# Substitutions in a minibinder for an Acinetobacter acetyltransferase

The target, an Acinetobacter GNAT family N-acetyltransferase: MTIIQVTLTDIKTIQQVGTQSYYESFLDLWTKDGIKKFIEKAYSLPKLRNDLKDKEIYWFLCLDNMGNCIGIAKIILNAIDESKAVLEKIYFLEEVKGKGYAQELIQFLITFLKSEKQISLTLEVLQNNVRAISFYKKQDFVIEEAKPYSTDRCEIGMYTMTRQL

The starting 63-residue binder: ESLIDYADSIDRRALASILRRMREVYENPDPGSREKLDLLDRRFNRLKRKLEEKRDGFNDRIV

Modelled complex:
């Protein structure tokens, strides 16, 4: 798997993979109209262009050996405090899950964040996503707090999890 | 009424950090102070836009 930093020429790829991976993983959390509206706002052209202009926001593409994008990630440096980064998005297409790519991506991000003088990485995960929580614990993330979250269909909580770098 | 009513714990920590850092720069000016304040202003505006989206019913931070 090859990991590259996104530029403005990659916006359509982010939109395509972000949309597909979100539908595959989270369709049941939303009404049909709700998930469509969420995706349209989350991956809007203005929002992605603003992200790419921000020196502290990085988007990455994960490419398979044929150059197809199979995953995406977004991090924000210094998002909570100086040197405390956030992993805001990490998504893979369903077809590639269970192949160790998420672990490979997390290790790449850790190396990148260290080079950017970050000392911690924080993410949020749905409380009912037992598989993801187990994975993050294996990647040395620790649950720090719980918080409410709801969609237009479900009331679910989230955990905030943090890893020291 | 207030944008801060839509802030979660992470948002509140980020805001407190931005304000503390701005105060530190004003109290200890040096040749890099303008660049530091420009960066802090950018972080503040990013947080403000996030809170405005939450007030308008959108929360992009999940999963």
């Amino acid at each position: 798997m090859t990991i590259i930093q996104v530029t403005l020429t990659d916006i359509k790829t982010i939109q395509q993979v972000g949309t597909q991976s979100y539908y595959e993983s989270f369709l049941d959390l939303w009404t049909k109209d709700g998930i469509k509206k969420f995706i349209e706002k989350a991956y809007s052209l203005p929002k992605l262009r603003n992200d790419l202009k921000d020196k502290e926001i990085y988007w990455f593409l994960c490419l398979d050996n044929m150059g197809n994008c199979i995953g995406i990630a977004k991090i924000i440096l210094n998002a909570i405090d100086e040197s405390k980064a956030v992993l805001e998005k990490i998504y893979f297409l369903e077809e590639v899950k269970g192949k160790g790519y998420a672990q490979e991506l997390i290790q790449f991000l850790i190396t990148f964040l260290k080079s950017e003088k970050q000392i911690s990485l924080t993410l949020e995960v749905l409380q009912n996503n037992v598989r993801a929580i187990s994975f993050y614990k294996k990647q040395d993330f620790v649950i720090e707090e719980a918080k409410p979250y709801s969609t237009d269909r479900c009331e679910i909580g989230m955990y905030t999890m943090t890893r020291q770098l | 009424e207030s944008l801060i009513d839509y802030a979660d714990s992470i948002d509140r920590r980020a805001l407190a950090s931005i304000l503390r850092r701005m105060r530190e720069v004003y109290e200890n000016p040096d040749p890099g102070s303008r660049e530091k304040l420009d960066l802090l202003d950018r972080r503040f505006n990013r947080l403000k836009r996030k809170l405005e989206e939450k007030r308008d019913g959108f929360n992009d931070r999940i999963v």

The binder's first helix lies against the target loop bearing Ile80, Asp81 and Glu82, and its second faces target Asp54 and Glu56. Its tail, residues 58 to 63, reaches between target helices and strands, near Phe38, Lys89 and Glu124.

All structures and outcomes here are model predictions, with no experiment behind them. Each candidate is built on and compared with the reference, the best design so far. Residues belong to the binder unless assigned to the target.

## What comes of asparagine in place of Asp8, glutamate in place of Ala14, and tyrosine in place of Glu53 and Phe58?

The candidate is far inferior by the score, and no reliable binding arrangement emerges. Removing the acids that pair with target Lys147 and Lys47 may contribute, but the new contacts are unknown.

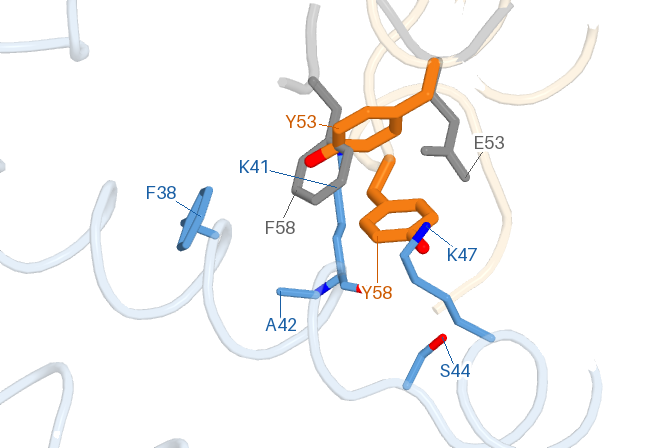
Tyr53 and Tyr58 overlaid on the reference pose near target Phe38 and Lys47, with old side chains gray, new ones orange and target residues blue. These views use one predicted model apiece and draw its polar contacts as dashes; the description keeps to bonds found in a majority of the models.

## How does the binder fare with isoleucine in place of Arg21, lysine in place of Glu53, alanine in place of Arg61 and glutamate in place of Ile62?

These substitutions are expected to reduce affinity sharply, and the binder again cannot be placed with confidence. They remove the charged partners of target Glu82, Lys47 and Glu124, a plausible cause.

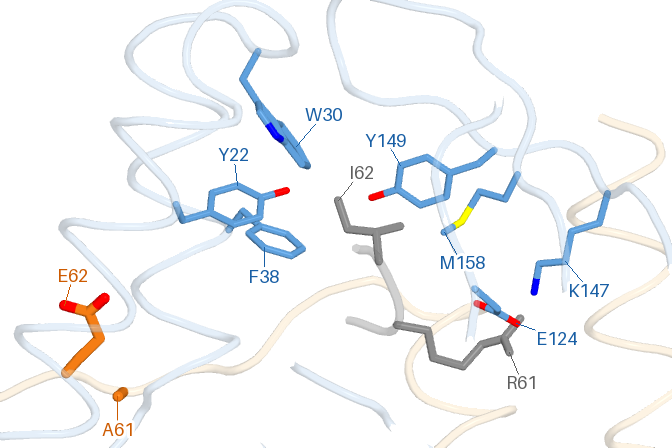
Ala61 and Glu62 overlaid on the reference pose near target Glu124 and Tyr149.

## What about valine in place of Arg42 and aspartate in place of Glu53?

This second-helix pair is expected to enhance affinity and becomes the reference. Val42 gives up a salt bridge to target Asp54, while the shorter acid at 53 switches from target Lys47 to Lys41. In the tail, Val63 gains target Ile90 and Arg61 loses its bridge to target Glu124. This mixed exchange leaves the gain unexplained.

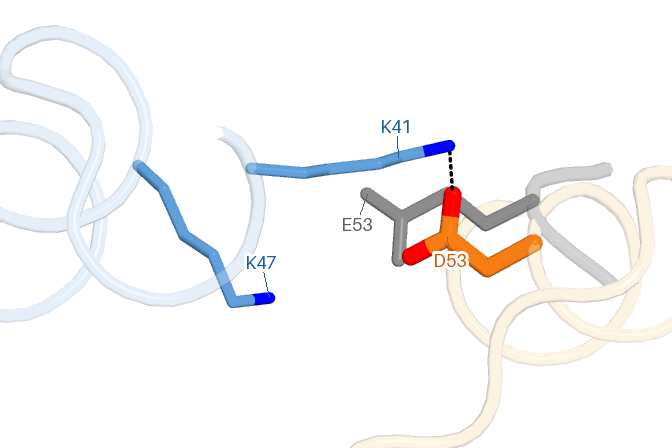
Asp53 with target Lys41 and Lys47.

## What follows from valine in place of Ser17 and lysine in place of Leu39?

The result is computed to be strongly unfavorable. Valine still touches target Asp81 but lacks serine's hydrogen-bonding hydroxyl, and Arg20 loses its salt bridge to the same acid. Lys39 abandons leucine's packing against target Glu56. Leaving Asp81 without these polar partners is probably costly.

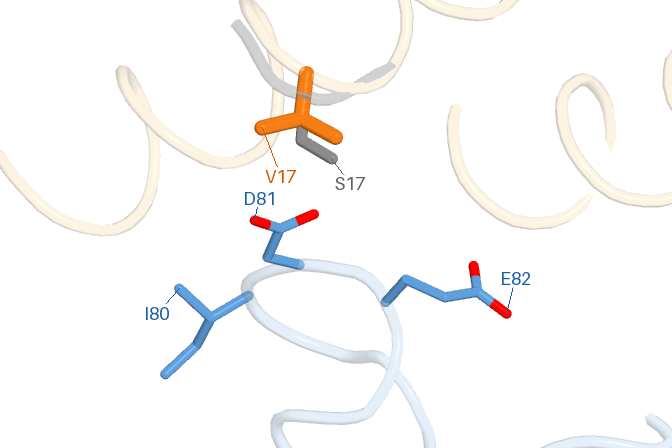
Val17 beside target Ile80, Asp81 and Glu82.

## What happens with glutamine in place of Asp53, tryptophan in place of Asn59 and Val63, and leucine in place of Ile62?

The combination is expected to hurt. Neutral Gln53 forfeits the bridge to target Lys41, and Leu62 only grazes the surface. Trp59 adds aromatic contacts, but Trp63 loses valine's packing with target Leu87 and Leu123 and its backbone bond to target Glu124. Extra bulk apparently fails to compensate.

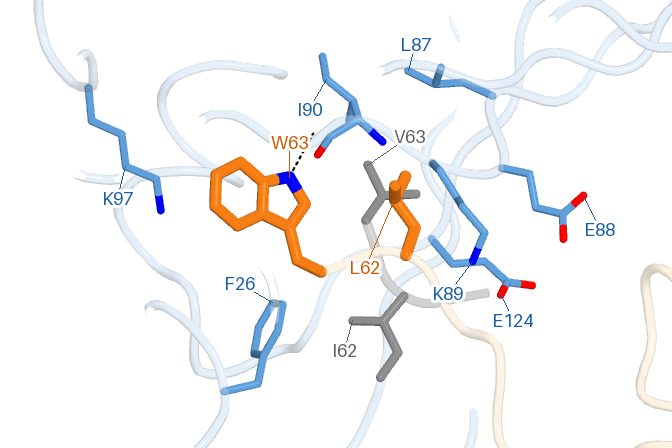
Leu62 and Trp63 near target Leu87, Ile90 and Glu124.

## How about methionine in place of Ile10, histidine in place of Asn28, arginine in place of Val42 and glycine in place of Ile62?

The score is essentially unchanged, so the reference stays. Met10 keeps target Ile80, His28 makes no lasting contact, and Arg42 sits near the like charge of target Lys55. Gly62 sheds packing with target Phe26, Leu126 and Tyr149, perhaps offset by Arg61 regaining its bridge to target Glu124.

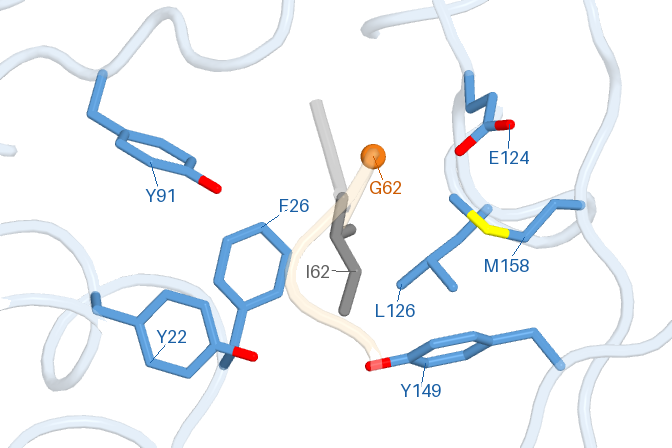
Gly62 near target Phe26, Leu126 and Tyr149.

## What comes of glutamate in place of Ala14 and asparagine in place of Val63?

A large reduction in affinity is expected. Asn63 adds hydrogen bonds to the target backbone but loses valine's packing with target Leu87 and Leu123; an amide may suit this nonpolar pocket poorly. Glu14 lies against target Ala79 and Ile80, while Arg13 loses contact with the latter. Either substitution could be responsible.

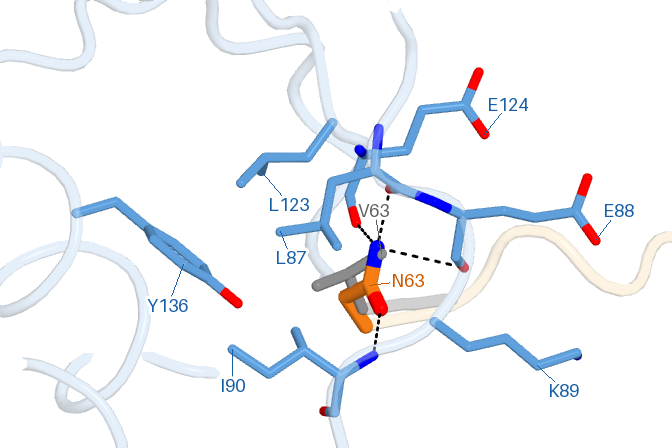
Asn63 among target Leu87, Ile90 and Leu123.

## What follows from methionine in place of Ile10, threonine in place of Lys50, aspartate in place of Asn59 and proline in place of Ile62?

This candidate is far superior by the score and becomes the reference. Met10 now reaches target Val86 and Glu124 as well as Ile80. Asp59 adds a backbone hydrogen bond to target Tyr149, and Pro62 trades isoleucine's contacts with target Phe26 and Leu126 for Glu124 and Met158. Position 50 stays clear of the target.

Proline restricts the backbone and may hold the tail in a useful shape. No substitution is isolated, however, and Met10 also appeared in a candidate that made no difference.

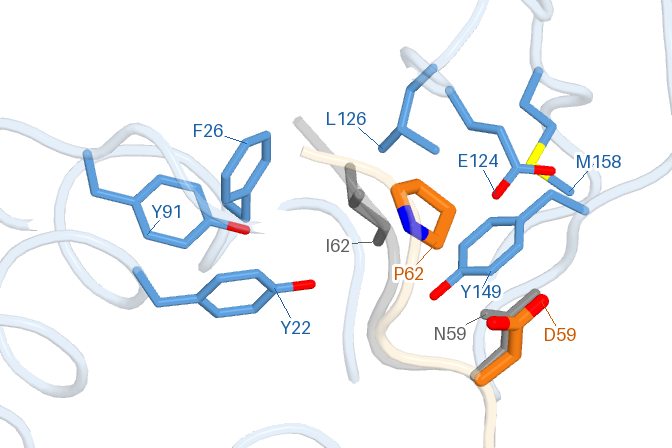
Asp59 and Pro62 near target Glu124, Tyr149 and Met158.

## How does the tail respond to valine in place of Arg61 and threonine in place of Pro62?

The pair is computed to be unfavorable. Val61 loses arginine's bridge to target Glu124 and moves toward target Phe26 and Leu126. Thr62 hydrogen-bonds to the backbone of target Leu87, Glu88 and Glu124, where Val63 normally sits, suggesting that the tail has slipped.

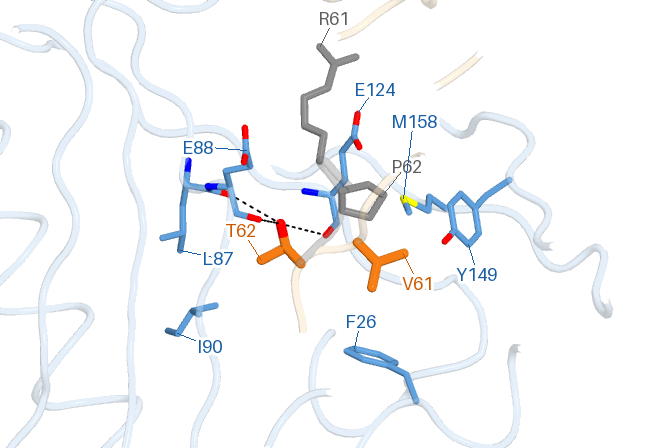
Val61 and Thr62 near target Phe26, Glu88 and Glu124.

## What about tyrosine in place of Ala14 and valine in place of Phe58?

These are expected to hurt badly. Tyr14 reaches the backbone of target Asn78 but loses alanine's backbone bond to target Ile80. The smaller Val58 keeps target Phe38 and Lys41 while losing Ala42. Crowding in the first helix and thinner packing in the tail may both matter.

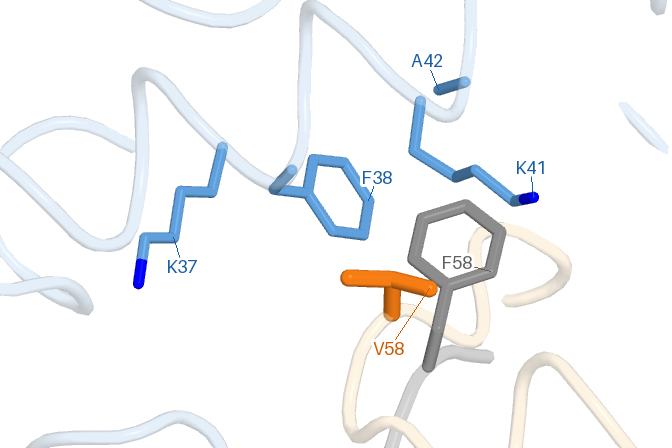
Val58 against target Phe38, Lys41 and Ala42.

## What happens with phenylalanine in place of Ala14 and tryptophan in place of Val63?

The candidate is markedly inferior by the score. Phe14 preserves the backbone bond to target Ile80, but Trp63 leaves valine's pocket for target Tyr22, Phe26 and Tyr149. Asp60 also loses its backbone bond to target Lys89. Tryptophan seems too large to sit as valine does.

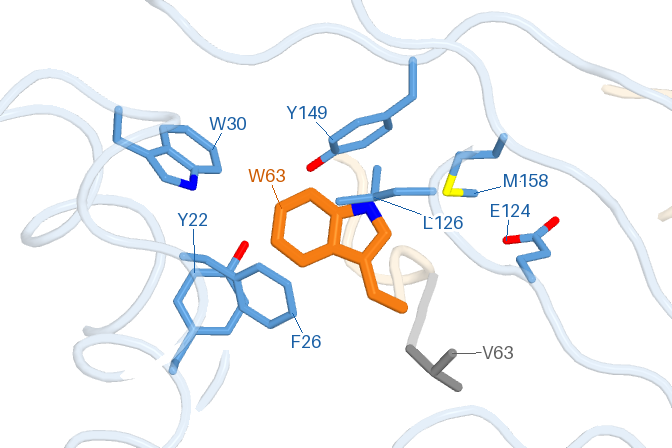
Trp63 near target Tyr22, Phe26 and Tyr149.

## How about isoleucine in place of Met10 and Pro62, glutamate in place of Arg13 and alanine in place of Pro31?

Affinity is expected to fall. Ile10 loses target Val86, and Ile62 swings from target Glu124 back toward Phe26 and Leu126. Glu13 turns a repulsion with target Lys84 into a salt bridge but approaches the like charge of target Asp81. Ala31 stays off the interface. The result fits a benefit from Met10 or Pro62 without separating them.

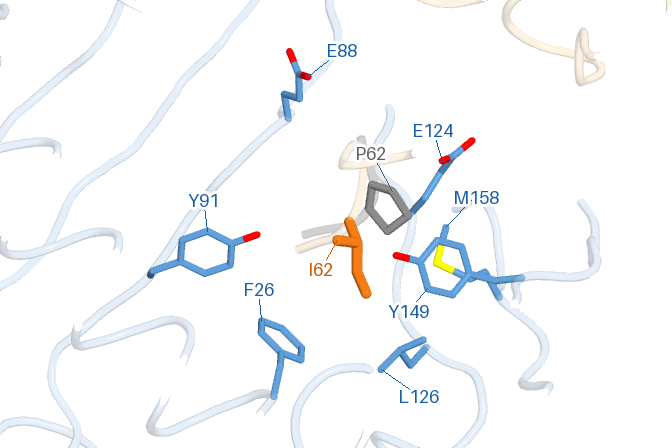
Ile62 near target Phe26, Leu126 and Met158.

## What comes of tyrosine in place of Ser9, arginine in place of Ser17, phenylalanine in place of Leu39 and threonine in place of Asp60?

The set is computed to be highly unfavorable. Tyr9 loses the hydrogen bond to target Glu145, Arg17 leaves target Asp81 for Glu56 and Glu82, and Phe39 shifts to target Lys55. Thr60 keeps its packing but cannot form a salt bridge with target Lys89. The new charge pairs apparently cannot repay these losses.

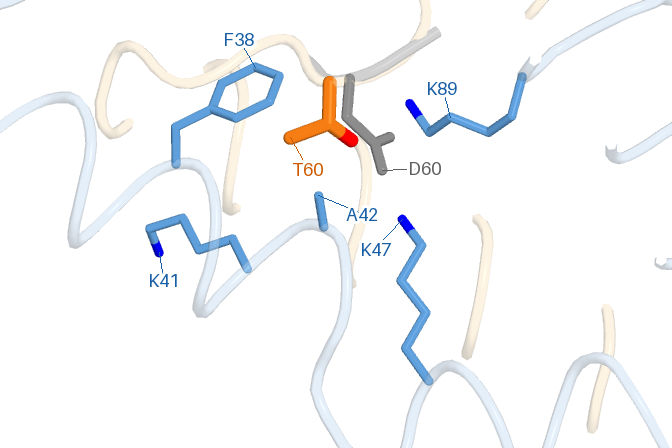
Thr60 near target Phe38, Ala42 and Lys89.

## What follows from asparagine in place of Ser9, isoleucine in place of Arg13 and Asp60, and glutamate in place of Arg43?

Much lower affinity is expected. Asn9 and Ile13 keep target Glu145 and Ile80, respectively. Glu43, however, replaces bridges to target Glu56 and Glu82 with repulsion from the former, and Ile60 packs more widely but loses the bridge to target Lys89. Poorer charge matching is the likely cost.

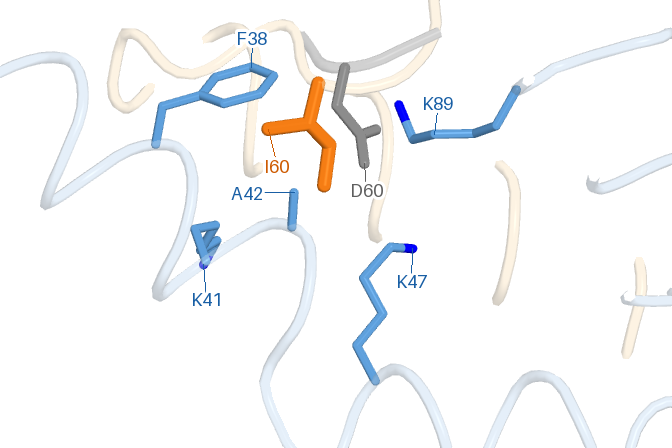
Ile60 near target Lys41, Lys47 and Lys89.

## How does the binder fare with proline in place of Ser9, alanine in place of Asp59, glutamate in place of Asp60 and isoleucine in place of Arg61?

It is far inferior by the score. Pro9 and Ala59 lose hydrogen bonds to target Glu145 and Tyr149, and Ile61 gives up target Glu124. The longer Glu60 still pairs with target Lys89 but loses its backbone bond there and its packing on target Phe38 and Ala42. Keeping that one charge seems insufficient.

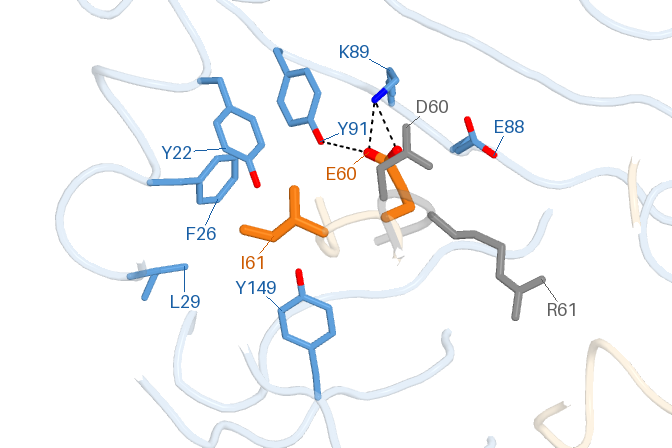
Glu60 and Ile61 near target Phe26, Glu88 and Lys89.

## What about isoleucine in place of Leu39 and tyrosine in place of Phe58?

The pair is computed to be about neutral, and the reference stays. Ile39 only brushes target Glu56. Tyr58 keeps an aromatic ring against target Phe38 and Lys41, exchanging target Ala42 for Lys37, so its hydroxyl appears tolerable.

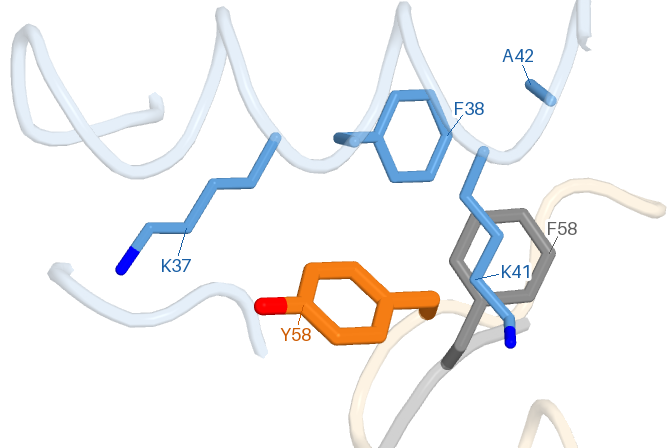
Tyr58 against target Lys37, Phe38 and Lys41.

## What happens with glycine in place of Ala14 and phenylalanine in place of Leu39?

These are expected to hurt severely. Phe39 retains leucine's contact with target Glu56, but Gly14 loses the backbone bond to target Ile80, and distant Asp60 loses its own to target Lys89. Glycine tends to destabilize helices and may loosen the binder's seating.

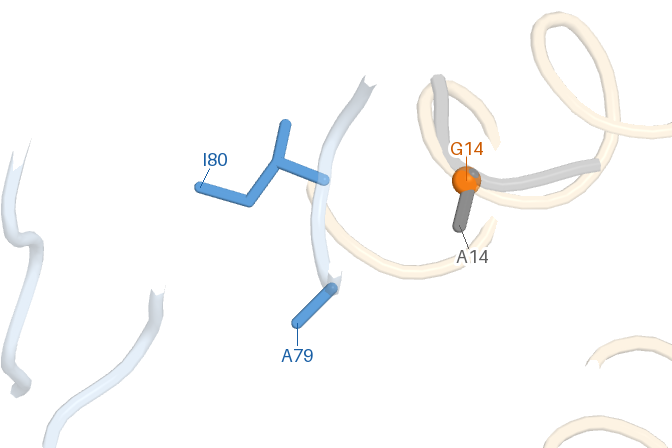
Gly14 beside target Ala79 and Ile80.

## What comes of tryptophan in place of Ala14, histidine in place of Arg61, isoleucine in place of Pro62 and tyrosine in place of Val63?

The outcome is computed to be very unfavorable, with no dependable placement of the binder. Large rings replace small side chains at target Ile80 and in the terminal pocket, so crowding is plausible but unconfirmed.

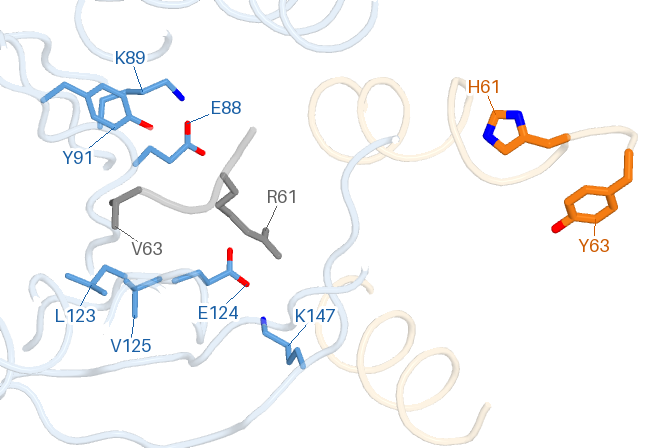
His61 and Tyr63 overlaid on the reference pose near target Glu88, Leu123 and Glu124.

## How about valine in place of Asp56 and Pro62, tyrosine in place of Phe58 and isoleucine in place of Asp59?

Affinity is expected to drop steeply. Position 56 has little contact to lose, and Tyr58 retains phenylalanine's partners. Ile59 loses the backbone bond to target Tyr149, Val62 sits loosely, and Val63 loses target Leu87 and Leu123. The tail appears to be coming unseated.

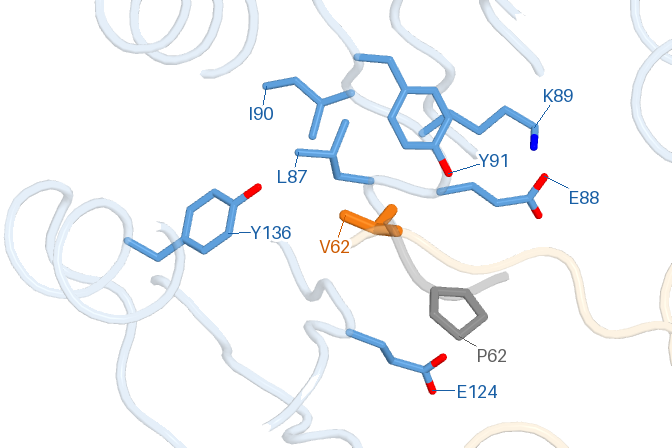
Val62 near target Glu88, Tyr91 and Glu124.

## What this target wants

The best design carries Met10, Val42, Thr50, Asp53, Asp59 and Pro62, and is far superior to the start by the score: ESLIDYADSMDRRALASILRRMREVYENPDPGSREKLDLLDVRFNRLKRTLEDKRDGFDDRPV

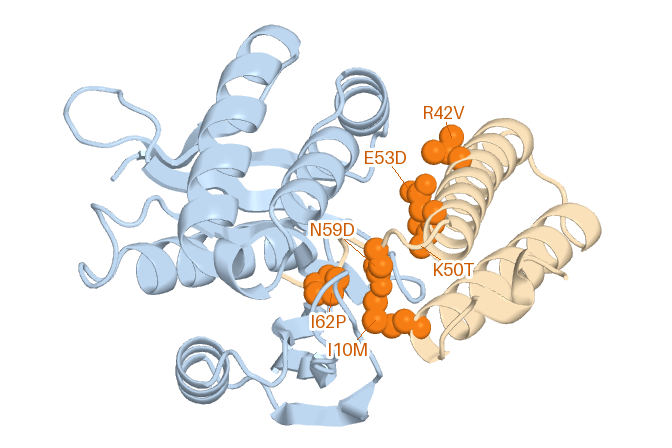
The final complex, target pale blue and binder pale orange, with side chains that differ from the start as orange spheres.

Because substitutions always come in groups, preferences at single positions are inferences. In the tail, the predictions favor an aromatic ring at 58 against target Phe38, Asp59 at target Tyr149, a short acid at 60 for target Lys89, and arginine at 61 for target Glu124. Proline at 62 leads into a compact, nonpolar Val63 among target Leu87, Ile90 and Leu123.

Along the helices, they favor methionine at 10 and alanine at 14 against target Ile80, hydrogen-bonding side chains at 9 and 17, and an acid at 53 for target Lys41. Arginines at 20, 21, 43 and 46 match the acidic patch of target Asp54, Glu56, Asp81 and Glu82.

The predictions argue against bulk or glycine at 14, large rings or an amide at 63, an acid at 43, and trading the tail's salt bridges and backbone bonds for extra nonpolar contact.